# Side-chain replacements in a minibinder for replication factor A protein 3

A phenylalanine in a loop, set between a lysine and an aspartate, is perhaps the most distinctive residue of the site studied here on replication factor A protein 3 from Platyhelminthes. The binder was a three-helix miniprotein of 63 residues.

Target sequence: MDRTIGARFRVTGAMLPNLVGRDVCVVGTVLNVASTGQRVRLRCVDGREIECNLQSQLQTSPENCVAELQGRVRNPQGTELDVTAEPILFSKEASEKFDADLYAQAVQLTAQFDRFYLQPMET

Starting binder sequence: SPLISRLRSVLRKFLKTKQWKNFFARIASDFGATEEQLGLNVDQELSEDQIDSTASKFIKIYQ

Backbone model:
Amino acid sequence: MDRTIGARFRVTGAMLPNLVGRDVCVVGTVLNVASTGQRVRLRCVDGREIECNLQSQLQTSPENCVAELQGRVRNPQGTELDVTAEPILFSKEASEKFDADLYAQAVQLTAQFDRFYLQPMET
Amino acid sequence: SPLISRLRSVLRKFLKTKQWKNFFARIASDFGATEEQLGLNVDQELSEDQIDSTASKFIKIYQ
């Protein structure tokens, strides 16, 4: 009934410790993929590294590609994400042109304006 | 407002290339705006006036 259905609450890695149990969307560069293809280490756009648990084995080797991962924050430290939707992997060309600092600035600024994503309070 | 000014500057950078316009459209959709509402055409290069207009429309959605 009130299932949160892949709402794309876009966040940087530094925001994750405040979001335990919340559904979020992170973007970053894939650093490693476990041999099972079901766990990746992601460098978020702000430089913070997290471990992401996938529901299915990745069919490609996306190391050094940018990925967008929708999932739920697992732990209080904000270092583990349980991915709940199909990963979106950028092409090599798109990954090379991606400006992580620009994306991080947009997320950080829009979060200050749209507190409705984090916690509706007033307005 | 200093926050609005900084947001506008970042949005202008997003709107200058097709790749970033595609990403902007995804971000805008997350905040309830459509490409049509913003007058955004991700396949066309935008003039500086169009960039400013699109950024202003997006900012109004937050307010």

All structures and statements about binding came from computed models of the interface, and none was checked by experiment. Each variant carried one replacement in the binder and was compared with the working design, the best sequence up to that point.

1. W20M replaced a tryptophan in the second helix of the starting binder, which had no reliable placement on the target and hence no assignable contacts. The variant was predicted to bind far more tightly and became the working design. M20 lay against the target's loop phenylalanine, F98, along with D99 and L102. A flexible nonpolar chain probably fitted where the broad, rigid indole could not.

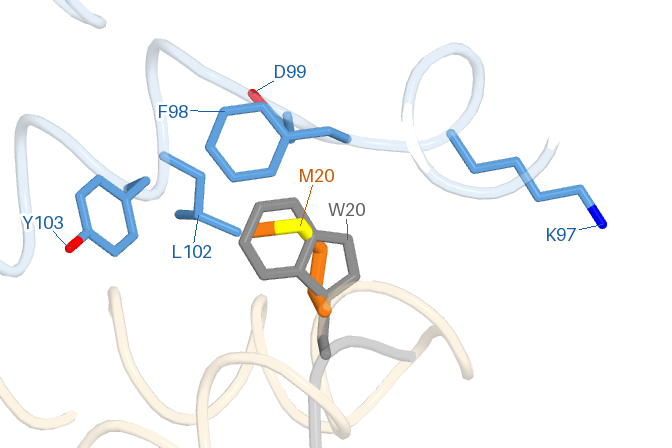
W20M is shown near target F98, D99 and L102, with the old side chain gray, the new one orange and target residues blue. Each close-up shows one of several predicted models, with close polar atoms joined by dashes; the discussion ignores those that don't recur across predictions.

2. D30I changed a second-helix aspartate that rested on target A7 and R8 and formed salt bridges with R8 and R10. Predicted binding was much weaker, and the aspartate stayed. The binder could no longer be positioned with confidence, plausibly because isoleucine offered the two arginines neither a countercharge nor hydrogen bonds.

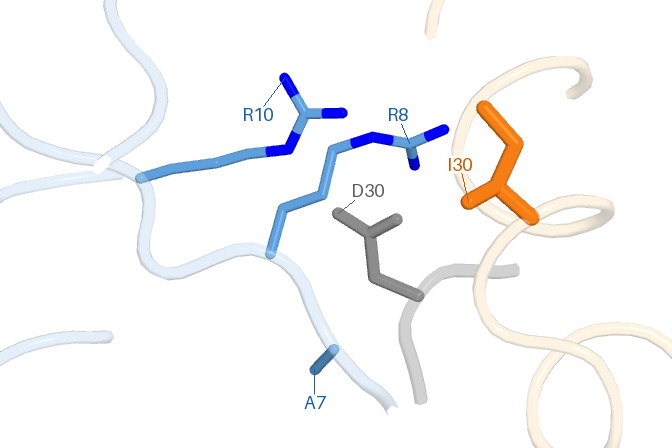
D30I is superimposed on the earlier design's pose, beside target A7, R8 and R10.

3. D30N exchanged the same aspartate, the partner of target R8 and R10, for its neutral amide. This variant was predicted to bind more weakly and was set aside. N30 only grazed the arginines, and a close approach between binder R26 and target R8, both positive, also disappeared. Since asparagine nearly preserves the shape of aspartate, the negative charge appeared to be what mattered.

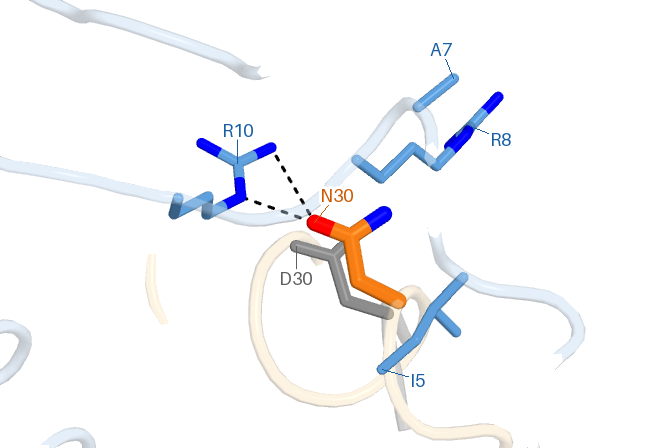
D30N is shown with target A7, R8 and R10.

4. L7M altered a first-helix leucine that sat against target L109 and F113. The model indicated weaker binding, so leucine was retained. M7 kept both partners and also reached target T110. The wider reach brought no benefit, perhaps because the compact, branched leucine matched this surface more closely.

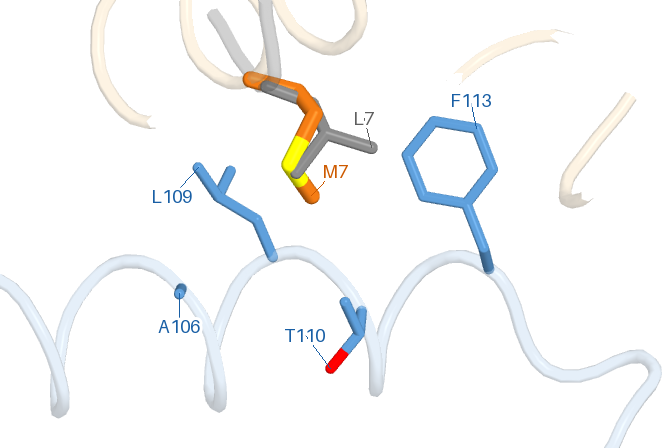
L7M is shown among target A106, L109, T110 and F113.

5. L7F put an aromatic ring in place of that leucine, again at the contact with target L109 and F113. The variant was predicted to bind more weakly and was dropped. F7 touched L109 and T110 but lost F113, and binder R26 no longer lay close to target R8. Both replacements at this position suggested that shape counted as well as hydrophobicity.

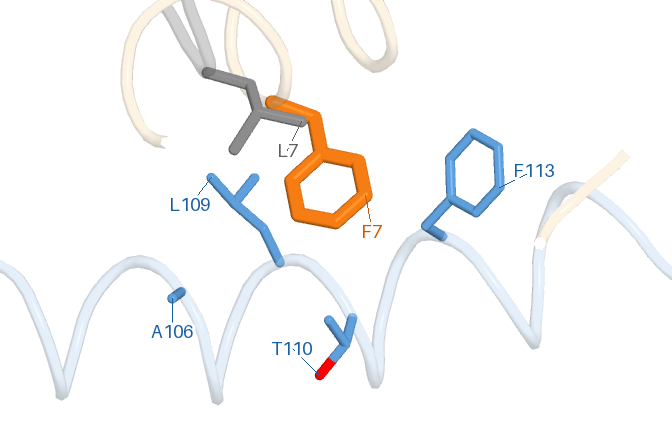
L7F is shown among target A106, L109, T110 and F113.

6. F14N replaced a first-helix phenylalanine that packed against target L102, Y103 and A106. Binding was predicted to be far weaker, and the working design stood. No dependable binding arrangement emerged. A small polar amide was probably a poor cover for this nonpolar stretch of the target helix.

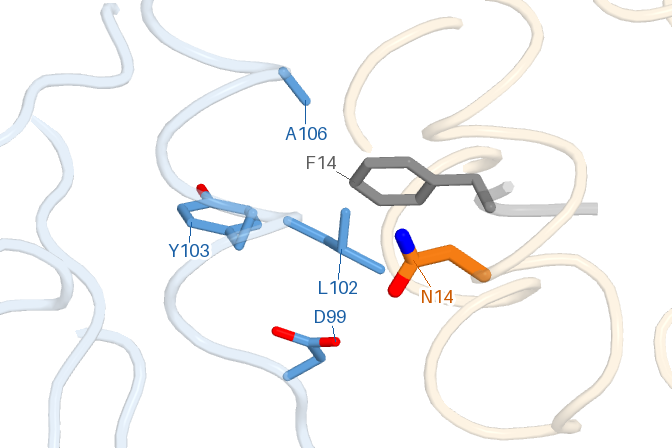
F14N is shown near target L102, Y103 and A106.

7. Y62W enlarged a third-helix aromatic residue that contacted target T110, F113 and F116. The variant was predicted to bind more weakly and was not kept. W62 held T110 and F113 but lost F116, while binder D30 lost its packing on target A7 and R8 and its salt bridge to R8. The larger ring may have shifted the binder enough to disturb another part of the interface.

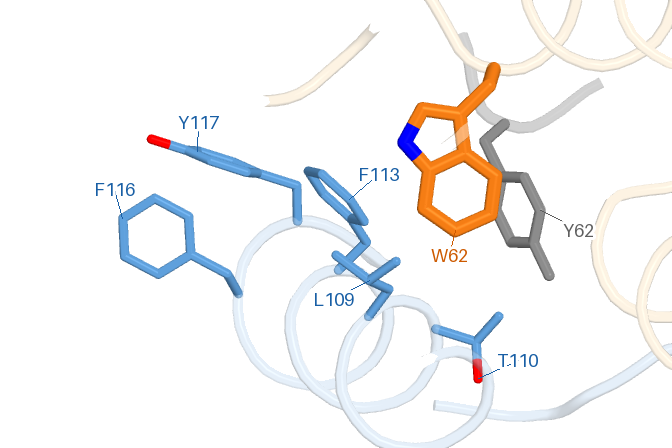
Y62W is shown with target T110, F113 and F116.

8. Q19V changed a second-helix glutamine lying against target A94 and K97. The result was predicted to bind much more tightly, and V19 joined M20 in the working design. Valine preserved both contacts and added target F98. Its short nonpolar side chain likely extended the hydrophobic packing around the ring that M20 already touched.

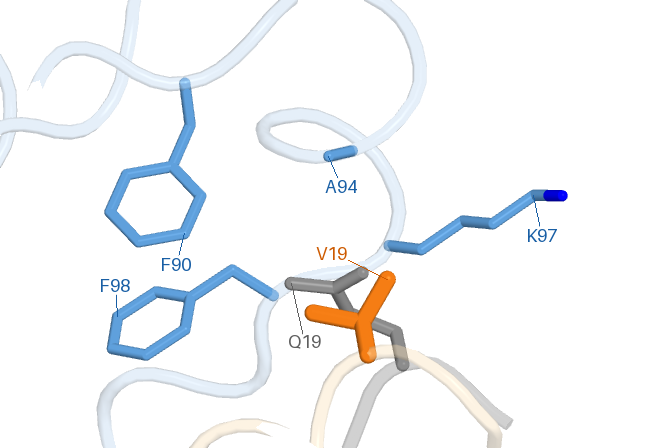
Q19V is shown beside target F90, A94, K97 and F98.

9. R6W replaced a first-helix arginine that leaned on target L109. Predicted binding weakened, and arginine remained. W6 still touched L109 without gaining a partner, and binder F14 lost contact with target Y103. The bulky ring may have nudged the first helix out of its seat.

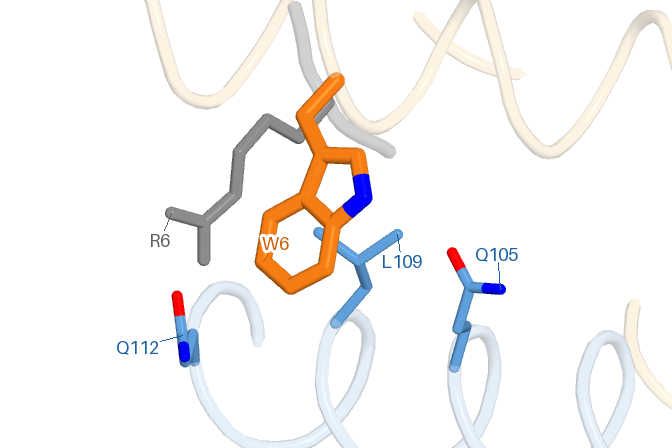
R6W is shown near target Q105, L109 and Q112.

10. F14R introduced a positive charge where phenylalanine met target L102, Y103 and A106. The variant was predicted to bind far more weakly and was discarded. As with asparagine, the binder had no trustworthy placement, consistent with a high cost for burying a strongly polar group on this patch.

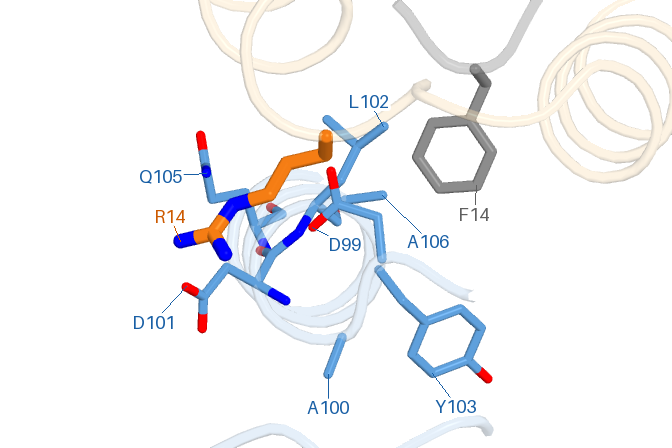
F14R is superimposed on the earlier design's pose, near target L102, Y103 and A106.

11. Y62L substituted leucine for the third-helix tyrosine, which in the current working design rested only on target F116. This variant was predicted to bind more tightly and was carried forward. L62 packed against target F113 and made a backbone hydrogen bond to R115, while binder F31 gained contact with target T110. A smaller nonpolar residue may have let the end of the helix settle closer to the target loop.

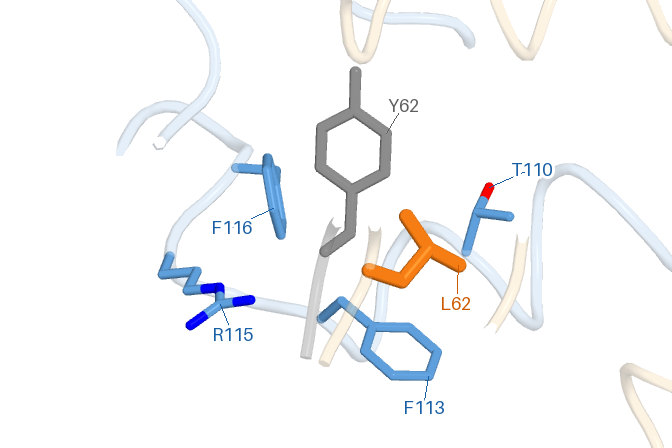
Y62L is shown with target T110, F113, R115 and F116.

12. M20N replaced the methionine lying across target F98, D99 and L102. Modelled binding fell sharply, so methionine was kept. N20 made only glancing contact with those residues and with target K97. Taken with the starting tryptophan, this suggested a need for a nonpolar side chain long enough to reach the surface and slender enough to fit it.

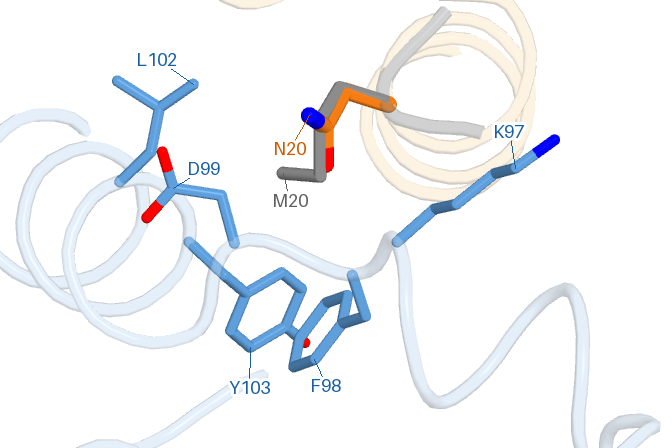
M20N is shown near target K97, F98, D99 and L102.

13. I61V shortened a third-helix isoleucine that only brushed target R115 and F116. Predicted binding was essentially unchanged, and the working design kept isoleucine. V61 made a backbone hydrogen bond to R115. The side chain seemed too peripheral for the loss of a methyl group to matter.

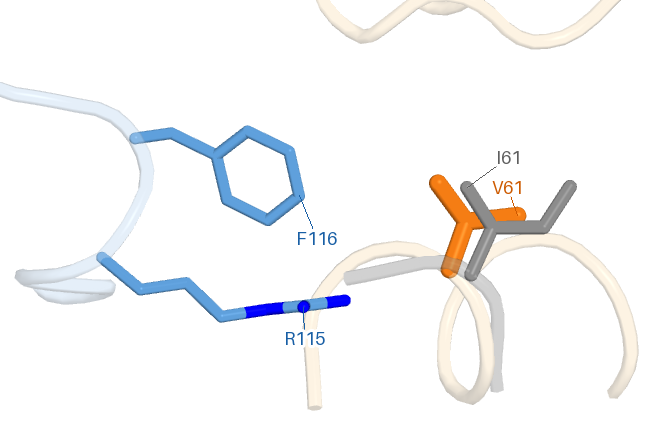
I61V is shown beside target R115 and F116.

14. F14V placed a small branched residue where the phenyl ring covered target L102, Y103 and A106. The variant was predicted to bind about as tightly as the working design, which was left as it was. V14 touched only L102, so the contacts alone did not explain the tolerance. Nonpolar character may have mattered more here than size.

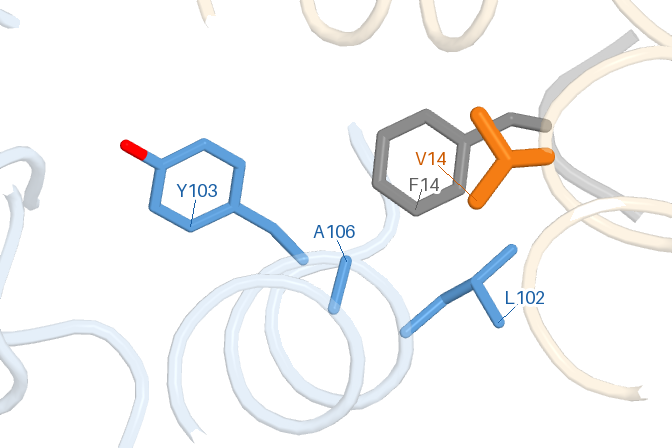
F14V is shown with target L102, Y103 and A106.

15. L62E put an acidic residue in place of the leucine that contacted target F113 and hydrogen-bonded through its backbone to R115. Weaker binding was predicted, and leucine stayed. E62 lost both interactions and merely skimmed target D2. A carboxylate was presumably ill suited to the aromatic surface around F113 and F116.

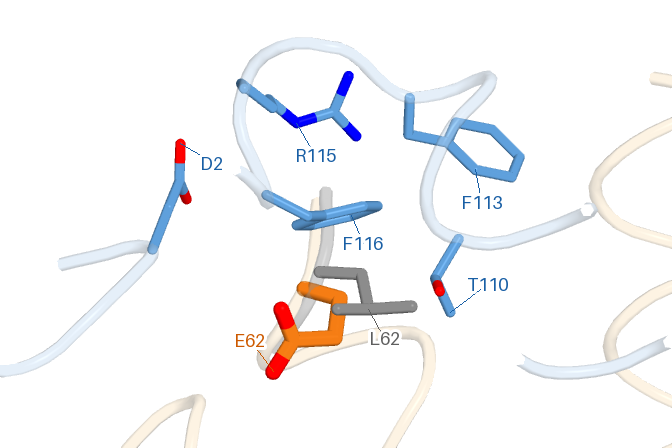
L62E is shown with target D2, F113, R115 and F116.

16. F31Y added a hydroxyl to a second-helix phenylalanine nestled against target T110, F116 and Y117. Computed binding was about the same, and the replacement was not adopted. Y31 made only faint contact with target T110 and D114. The contacts did not reveal why the lost packing cost so little.

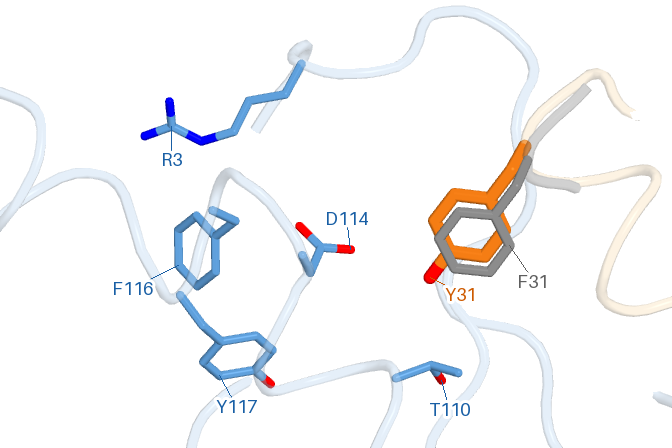
F31Y is shown near target T110, D114, F116 and Y117.

17. F14Y added a hydroxyl to the ring that lay on target L102, Y103 and A106. The variant was predicted to bind more weakly, and phenylalanine was retained. Y14 packed against L102 and A106 and hydrogen-bonded to the backbone of L102 and Y103. That bonding may not have repaid the cost of removing water from the hydroxyl, in keeping with the other polar replacements here.

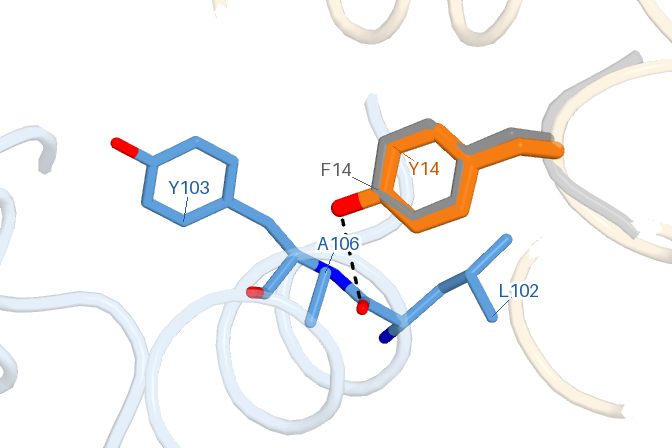
F14Y is shown with target L102, Y103 and A106.

The best design overall was Q19V/M20-bearing and ended its third helix in leucine, differing from the start by Q19V/W20M/Y62L. It had a confidently modelled interface and was predicted to bind far more tightly than the starting binder.

Final binder sequence: SPLISRLRSVLRKFLKTKVMKNFFARIASDFGATEEQLGLNVDQELSEDQIDSTASKFIKILQ

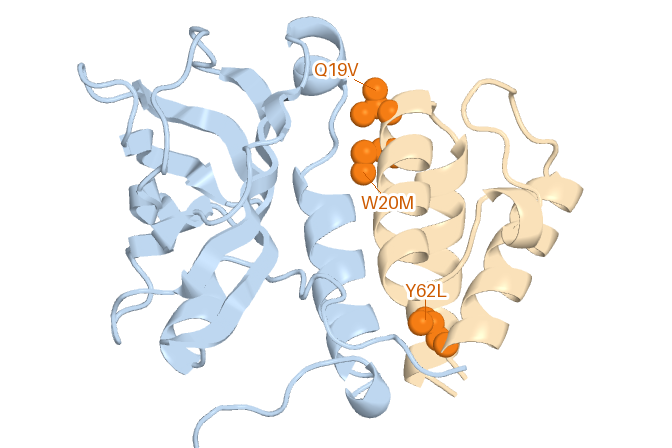
The final complex is shown with the target pale blue, the binder pale orange and the side chains that differ from the start as orange spheres.

The predictions favored a mostly nonpolar binding face with a charged anchor. Around target F98, they preferred valine to glutamine at binder position 19, and methionine to tryptophan or asparagine at 20. Along the target helix, position 14 needed a nonpolar residue, with phenylalanine and valine comparable, and leucine did best at 7. Leucine also suited position 62, beside target F113. The anchor was the negative charge of binder D30, facing target R8 and R10. Binder L3, V10 and F23 added further packing in the final model but were never varied, while positions 31 and 61 tolerated conservative replacements.

The models disfavored neutralizing D30, placing asparagine, arginine or tyrosine at 14, and putting an acid at 62. They also disfavored large rings at several contacts: tryptophan at 6, 20 or 62, and phenylalanine at 7.